# Substitutions in an antibody Fv designed against a Ranunculaceae glutaredoxin

The target is a glutaredoxin from the Ranunculaceae, a member of a family of small redox proteins.

Target sequence: MLELYERRCPPGGKNSVIVYKTSGGNKKAIEDFNEIVFKFHLEQIEFTVRDIYEDLRFRNELAKVLGKKDVKAPVVSVKGRLIGGLDEVEKLSYEELAILFHGIPKKYKEESDD

Starting Fv: VH: QVQLVQSGAEVKKPGSSVKVSCKASGGSLRISLVSWVRQAPGQGLEWMGWIIQLFDATNYAQKFQGRVIITADESSNTAYMELNSLKSEDTAVYYCAKLARLRNSSGGLTSQDYFDIWGQGTMVTVSS VL: DIVLTQTPLSLPVSLGDQASISCRSSQSLLDRKGNNNLHWYLQKPGQSPKLLIYKASNRASGVPDRFSGSGSGTDFTLKISRVEAEDLGVYFCSQGNQRGTFTFGAGTKLELK

The two are predicted to dock like this:
Amino acid sequence: MLELYERRCPPGGKNSVIVYKTSGGNKKAIEDFNEIVFKFHLEQIEFTVRDIYEDLRFRNELAKVLGKKDVKAPVVSVKGRLIGGLDEVEKLSYEELAILFHGIPKKYKEESDD
Amino acid sequence: QVQLVQSGAEVKKPGSSVKVSCKASGGSLRISLVSWVRQAPGQGLEWMGWIIQLFDATNYAQKFQGRVIITADESSNTAYMELNSLKSEDTAVYYCAKLARLRNSSGGLTSQDYFDIWGQGTMVTVSS
Amino acid sequence: DIVLTQTPLSLPVSLGDQASISCRSSQSLLDRKGNNNLHWYLQKPGQSPKLLIYKASNRASGVPDRFSGSGSGTDFTLKISRVEAEDLGVYFCSQGNQRGTFTFGAGTKLELK
């Protein structure tokens, strides 16, 4: 399954989920990012956000991940593999999501309030 | 159990802004999806937007895009909704609410897509 | 956006009656996990909404068994087997669209004849 995704590992991406966003993007880019965040939140996926508008180092990093200079966000990278944007995330089955995100360290400790 | 307590009622003039607070106790809002929903007098419920503080992520209903700003402050465990350029049709009760998080049979805590905890509501009256 | 259409908008009853409220969705709410993501809230006069039924048929904590939810896909029903005074108020169906947006039905007011 993971071998179907092109391996282009950003710095710190080997054991993490990274979502690239652009806060200066058009309406679609912002909406797509928010939908990815919502989907990952419901599935309890731990991820980090890298904003290519706020930090040109992230824009250059994403250009290397995509292999091109004209970068578009959002883009999801999982354990050093390029997944893509919302369209690619939406094509993933429940089983594929479970395999893809297996072994990602939790960023925060899960606690019951009850 | 998490409890949500909102700031008091406000009376505003058209063209002004209002900022309503939603303070949590009994748990942190950091990992929760907190949403704002309003209800004009005698009307139904209207979703405005949400925030997930952990991811610095917000989403706004198209109707409110450009006028609403939803924020959160971790140190005070409080979410905020600011509505700008107020008009008389913005007269409503404003609620904050959080998504349910339930423990599944394997012991994991999962977010749901429904609201289990609501604040008491904040009446905002816009009149000239 | 997903539109939820509730019928009736007003439901006058006598205490002890059976009540039935319908919610129809413009799109299927059945997800790939097999859940019907349609939820019901009760708002009593002067109060905030309170969760009643989640995922079409599951009663929230503390909700009496005289409340039942059913339905699948686009058509959903909330039933109250014997209406009590504490059941009076406005009932809203809701969906939490897996695309990060939320919508509500217009509400059904359950009131005494």

The site centres on a target helix carrying N34, E35, V37, F38, H41 and L42, and extends to the following loop, Y94 and the acidic C-terminal tail. Each chain is numbered sequentially, without an antibody numbering scheme. All structures and outcomes are computed, and none comes from an experiment. Each trial modifies the working design, the best so far, and is compared with it.

## Trial 1

Light-chain N97M+Q98W replaces two CDR-L3 residues that graze target F38, with Q98 also near E35. The pair is predicted to weaken binding and is dropped. No reliable complex emerges, so crowding by the larger side chains is only a conjecture.

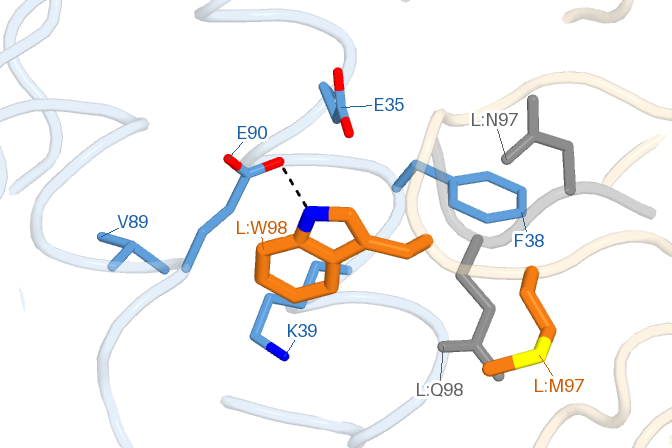
Light-chain N97M+Q98W near target E35 and F38, with old side chains gray, new ones orange and target residues blue. In every panel, a dashed line is a polar contact in that particular model; the description keeps to bonds found in a majority of the models.

## Trial 2

Heavy-chain F55Y alters a CDR-H2 ring lying against target V37 and F47. It is predicted to strengthen binding and enters the working design. Tyrosine keeps the F47 contact and hydrogen-bonds to the target I45 backbone, while heavy-chain K98 gains a salt bridge to target D113. The hydroxyl probably helps by adding a polar contact while preserving aromatic packing.

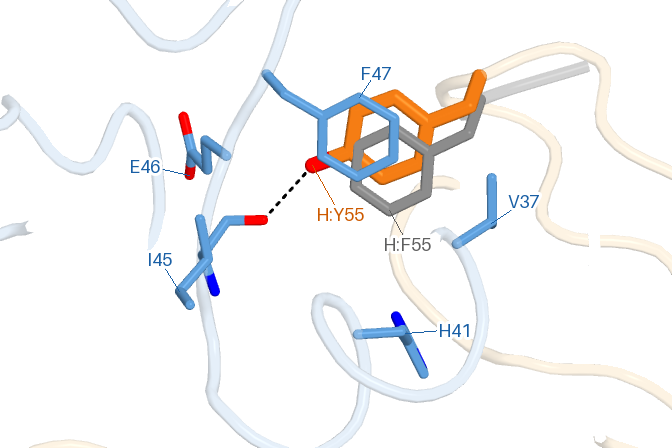
Heavy-chain F55Y beside target V37, I45 and F47.

## Trial 3

Heavy-chain L109T changes a CDR-H3 residue that touches target E110, E111 and S112 and bonds to Q44 through its backbone. Predicted binding is essentially unchanged, so leucine stays. Threonine keeps the Q44 bond and hydrogen-bonds to E110, perhaps offsetting reduced packing and the loss of the heavy-chain K98 salt bridge.

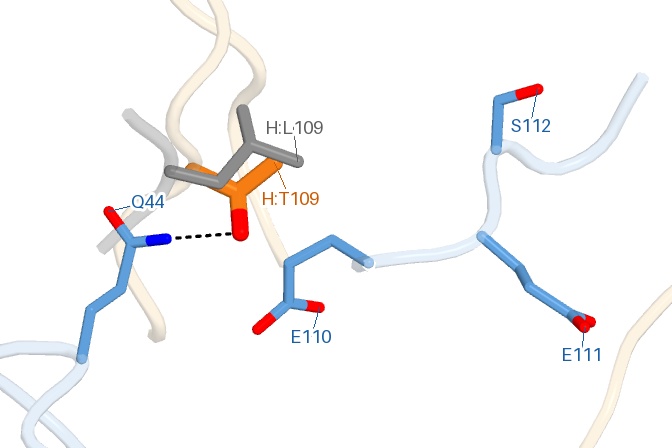
Heavy-chain L109T with target Q44 and E110 to S112.

## Trial 4

Heavy-chain G26V adds a side chain at a CDR-H1 position without lasting target contact. The predicted effect is neutral, and glycine is retained. Valine also fails to reach the target, which likely explains the indifference.

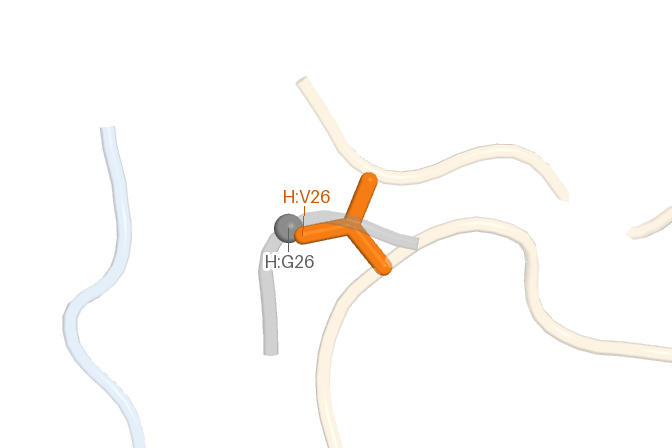
Heavy-chain G26V, with no target residue close enough to draw.

## Trial 5

Heavy-chain S32H enlarges a CDR-H1 residue that only brushes target H41. Binding is predicted to stay about level, and serine remains. Histidine hydrogen-bonds to target E111, but a bond to this probably exposed carboxylate may gain little over solvation.

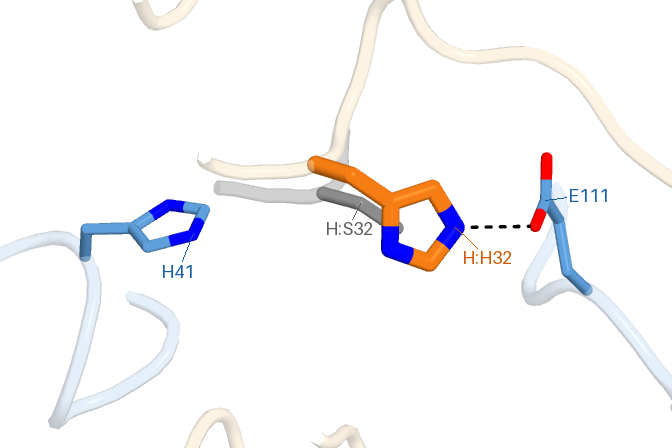
Heavy-chain S32H near target H41 and E111.

## Trial 6

Heavy-chain I31A trims a residue resting on target Y108, alongside light-chain Y54F at a non-contacting framework position. The pair leaves predicted binding much the same and is not kept. Alanine merely grazes target H41 and phenylalanine makes no contact, suggesting that the Y108 packing is dispensable here.

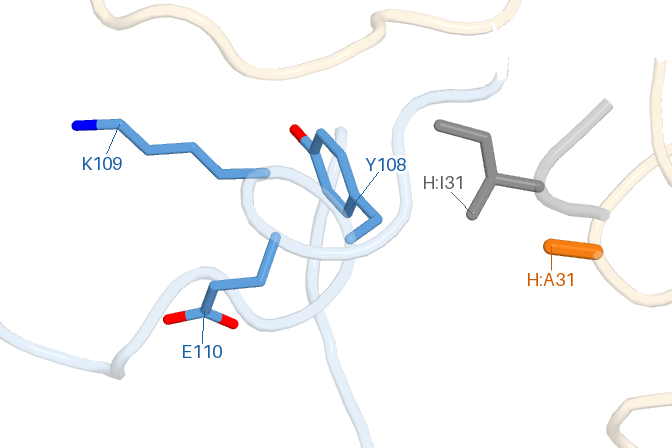
Heavy-chain I31A beside target Y108 to E110.

## Trial 7

Heavy-chain L33V+A100E+R101F changes L33, which contacts target F38, and two residues at target D113: A100 touches it lightly and R101 forms backbone hydrogen bonds with it. The set is predicted to weaken binding sharply and is discarded. Valine still meets F38, but E100 and F101 make no contact, and the heavy-chain K98 salt bridge disappears. Adding an acid and removing a base beside an acidic tail is a plausible cause, though no substitution is isolated.

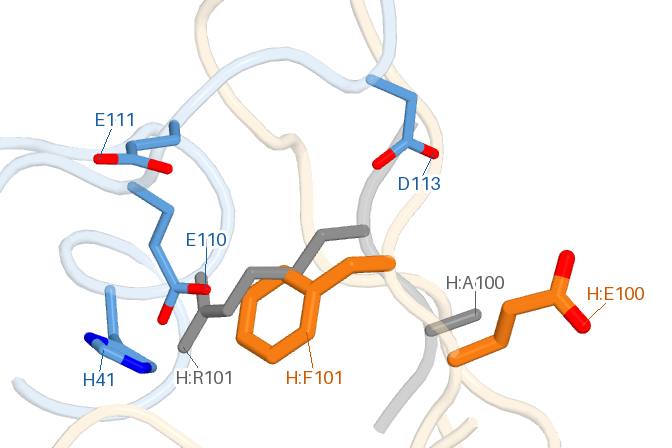
Heavy-chain A100E+R101F near target E110, E111 and D113.

## Trial 8

Heavy-chain S32L, at the residue brushing target H41, accompanies light-chain R32K, where arginine hydrogen-bonds to the target L92 backbone. Together they are predicted to strengthen binding, and both are carried forward. Leucine remains marginal, while lysine bonds to the target E90 backbone and lies against Y94. The lysine may fit this edge better, but the two contributions cannot be separated.

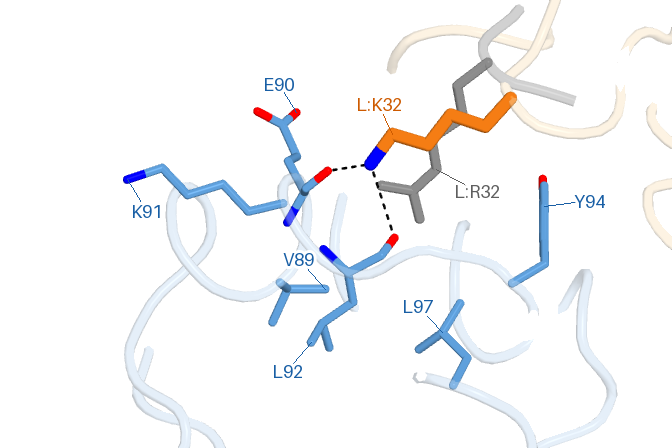
Light-chain R32K among target E90, L92 and Y94.

## Trial 9

Heavy-chain R101K+S111G+D116S alters CDR-H3. In the current model, R101 forms a salt bridge with target E110, S111 hydrogen-bonds to E43, and D116 has no contact. The combination is predicted to strengthen binding and becomes the working design.

Lysine keeps the salt bridge, lies against target Q44 and E110, and makes backbone hydrogen bonds with D113. Glycine pairs backbone to backbone with target L42, and serine hydrogen-bonds to target D113. Heavy-chain D56 also gains a salt bridge to target K21. Less charge repulsion and a more pliable loop could both contribute.

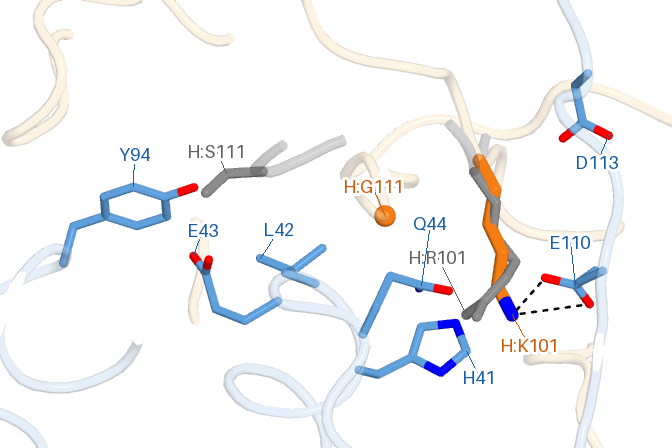
Heavy-chain R101K+S111G with target L42, E43, Q44, E110 and D113.

## Trial 10

Heavy-chain A100G removes a methyl group from a residue in slight contact with target D113. No appreciable change in binding is predicted, so alanine stays. Glycine is equally peripheral, and the loss of neighbouring contacts with target S112 and D114 apparently costs little.

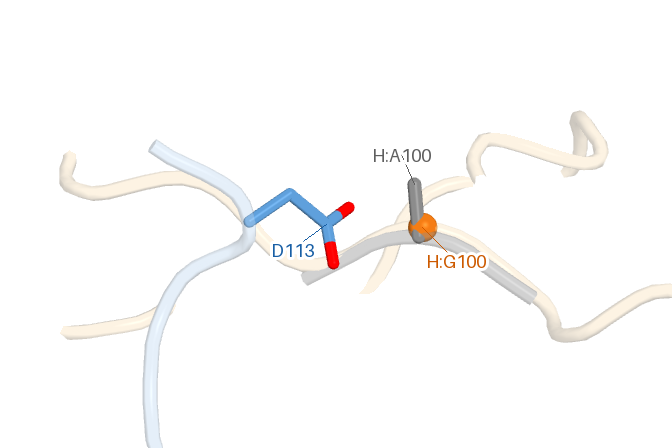
Heavy-chain A100G beside target D113.

## Trial 11

Heavy-chain I31N replaces a residue now touching target Y108 and E110, while light-chain R99S removes an arginine salt-bridged to target E35 and E90. This pair is predicted to weaken binding and is set aside. Asparagine trades packing for a hydrogen bond to E110, and serine touches E35 without either salt bridge. This trial alone cannot assign the cost.

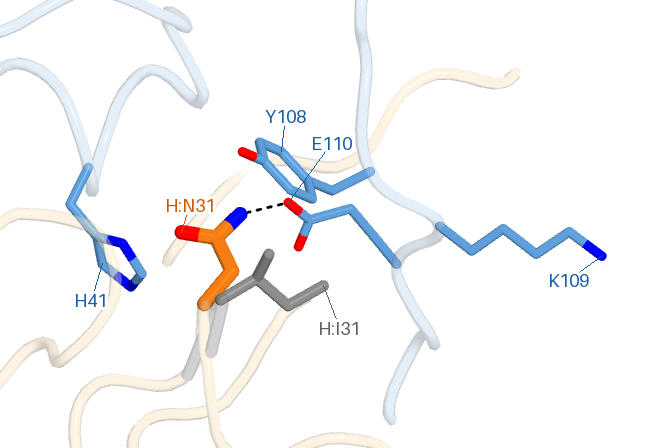
Heavy-chain I31N near target Y108 and E110.

## Trial 12

Heavy-chain L102R+S116D is combined with light-chain R99S. Beforehand, L102 rests on target D114, S116 bonds to target D113, and R99 bridges to E35 and E90. The three are predicted to weaken binding and are not adopted. Neither R102 nor D116 contacts the target, and S99 only touches E35. The restored aspartate may repel the acidic tail.

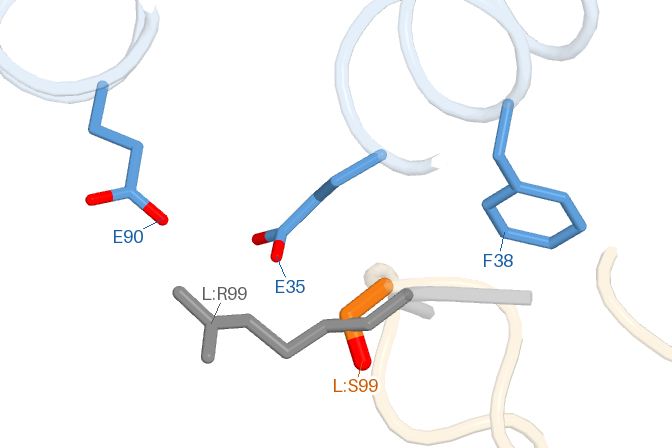
Light-chain R99S with target E35, F38 and E90.

## Trial 13

Heavy-chain I31N+K101R+G111P changes the residues contacting target Y108 and E110 (I31), Q44, E110 and D113 (K101), and the L42 backbone (G111). The set is predicted to weaken binding greatly and is dropped. Asparagine bonds to the target K109 backbone, and arginine keeps the D113 bonds but loses E110. Proline touches target H41, L42 and Q44 without the backbone bond. Its rigidity and missing amide hydrogen make it a likely, but unproven, cause.

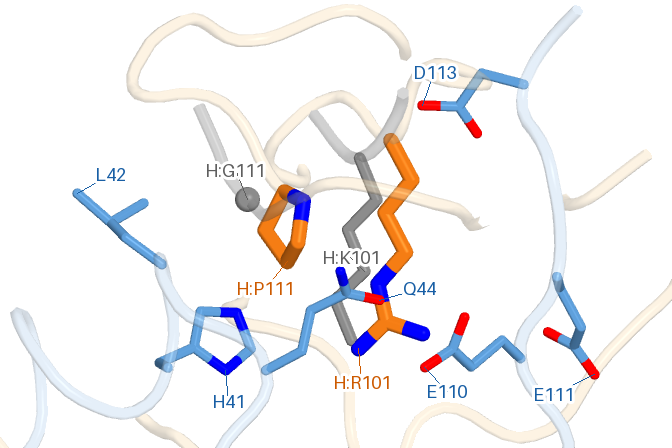
Heavy-chain K101R+G111P near target L42, Q44, E110 and D113.

## Trial 14

Heavy-chain L102R with light-chain R99S again replaces the residues contacting target D114 and target E35 and E90, respectively. Predicted binding holds about steady, and the working design stands. R102 now forms a salt bridge with D114, possibly compensating for those lost with R99. Trial 12 differs only by heavy-chain S116D, which implicates that aspartate in the earlier decline.

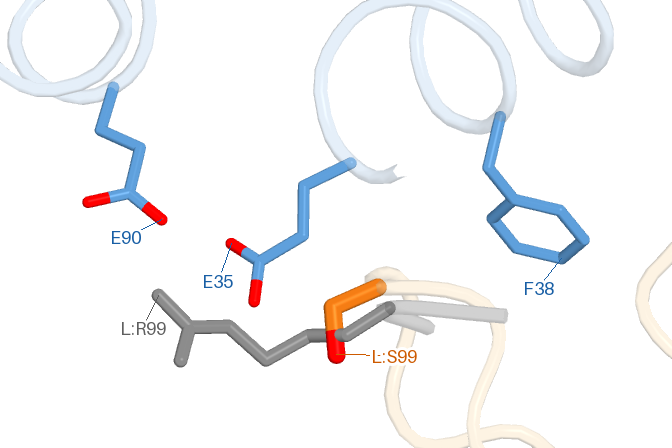
Light-chain R99S beside target E35 and E90.

## Trial 15

Heavy-chain W50L+D56Y+A57E alters CDR-H2, where W50 lies against target N34 and F38, D56 pairs with K21, and A57 meets V37. The changes are predicted to weaken binding severely and are discarded. The complex cannot be modelled reliably. Lost aromatic packing, a lost salt bridge and a charge beside V37 are all possible reasons.

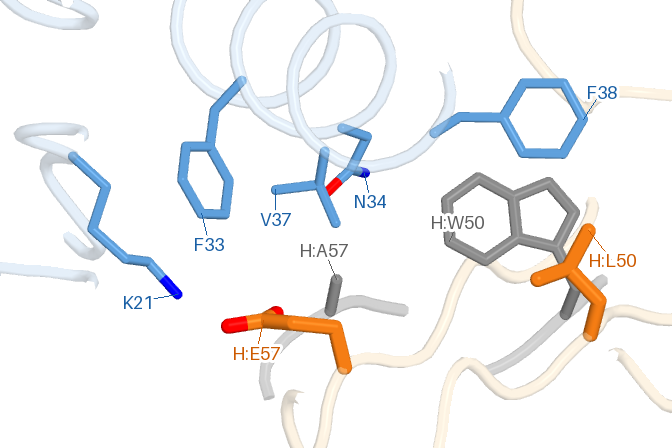
Heavy-chain W50L+A57E near target N34, V37 and F38.

## Trial 16

Heavy-chain L109I rebranches a side chain touching target Q44 and E110 to S112. The prediction shows little difference in binding, so leucine remains. Isoleucine loses Q44 but keeps the tail contacts. As with threonine, the position appears tolerant.

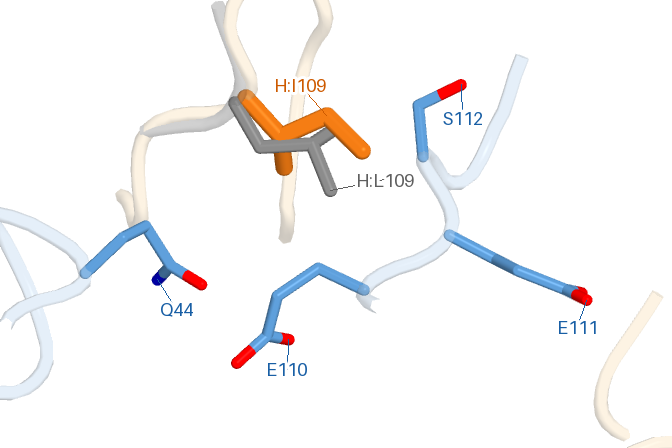
Heavy-chain L109I with target Q44 and E110 to S112.

## Trial 17

Heavy-chain R30S+I31N+L54A changes the non-contacting R30 and two residues against target Y108, of which I31 also touches E110. The trio is predicted to weaken binding and is not retained. Only N31 still meets the target, at E110, and the heavy-chain D56 salt bridge is lost. Removing both hydrophobic contacts with Y108 may cost more than removing one.

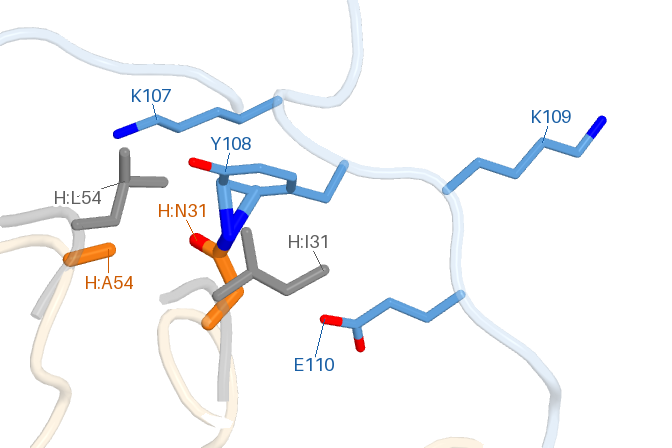
Heavy-chain I31N+L54A near target Y108 and E110.

## Final design and target preferences

The best design comes from trial 9 and carries heavy-chain S32L+F55Y+R101K+S111G+D116S with light-chain R32K. It is predicted to bind far more strongly than the starting Fv, with a confidently modelled interface.

Final Fv: VH: QVQLVQSGAEVKKPGSSVKVSCKASGGSLRILLVSWVRQAPGQGLEWMGWIIQLYDATNYAQKFQGRVIITADESSNTAYMELNSLKSEDTAVYYCAKLAKLRNSSGGLTGQDYFSIWGQGTMVTVSS VL: DIVLTQTPLSLPVSLGDQASISCRSSQSLLDKKGNNNLHWYLQKPGQSPKLLIYKASNRASGVPDRFSGSGSGTDFTLKISRVEAEDLGVYFCSQGNQRGTFTFGAGTKLELK

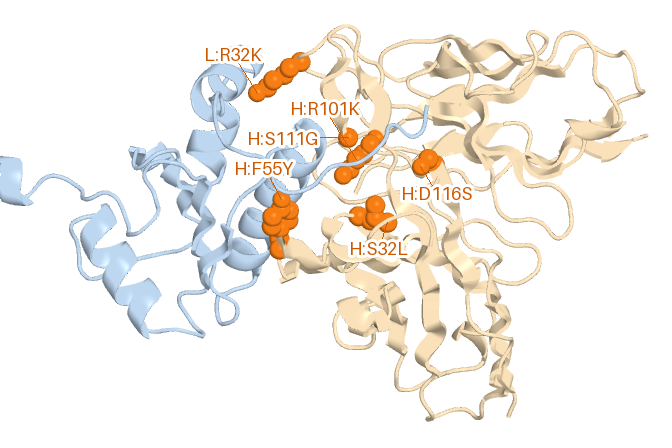
The final complex, with the target pale blue, the binder pale orange and side chains differing from the start as orange spheres.

The predictions favor hydrophobic and aromatic cover for target V37, F38 and H41, supplied by heavy-chain L33, W50, I52, A57 and L99 and light-chain F102. Tyrosine at heavy-chain 55 is the only improvement tested singly. It ends up against target F47 and V49, although its I45 hydrogen bond is absent from the final model.

Around this core, the predictions favor complementary charges: heavy-chain K98 and K101 at target D113 and E110, light-chain K33 at E43, and heavy-chain D56 at K21. Neutral serine suits heavy-chain 116 better than aspartate. Glycine at heavy-chain 111 and lysine at light-chain 32 belong to favorable combinations, whereas heavy-chain 26 and 109 tolerate the changes tried.

The predictions disfavor added acids facing the tail, bulkier residues at light-chain 97 and 98, proline at heavy-chain 111, and stripping the hydrophobic cover from target F38 or Y108. These cautions rest mostly on combined substitutions, so individual responsibility remains uncertain.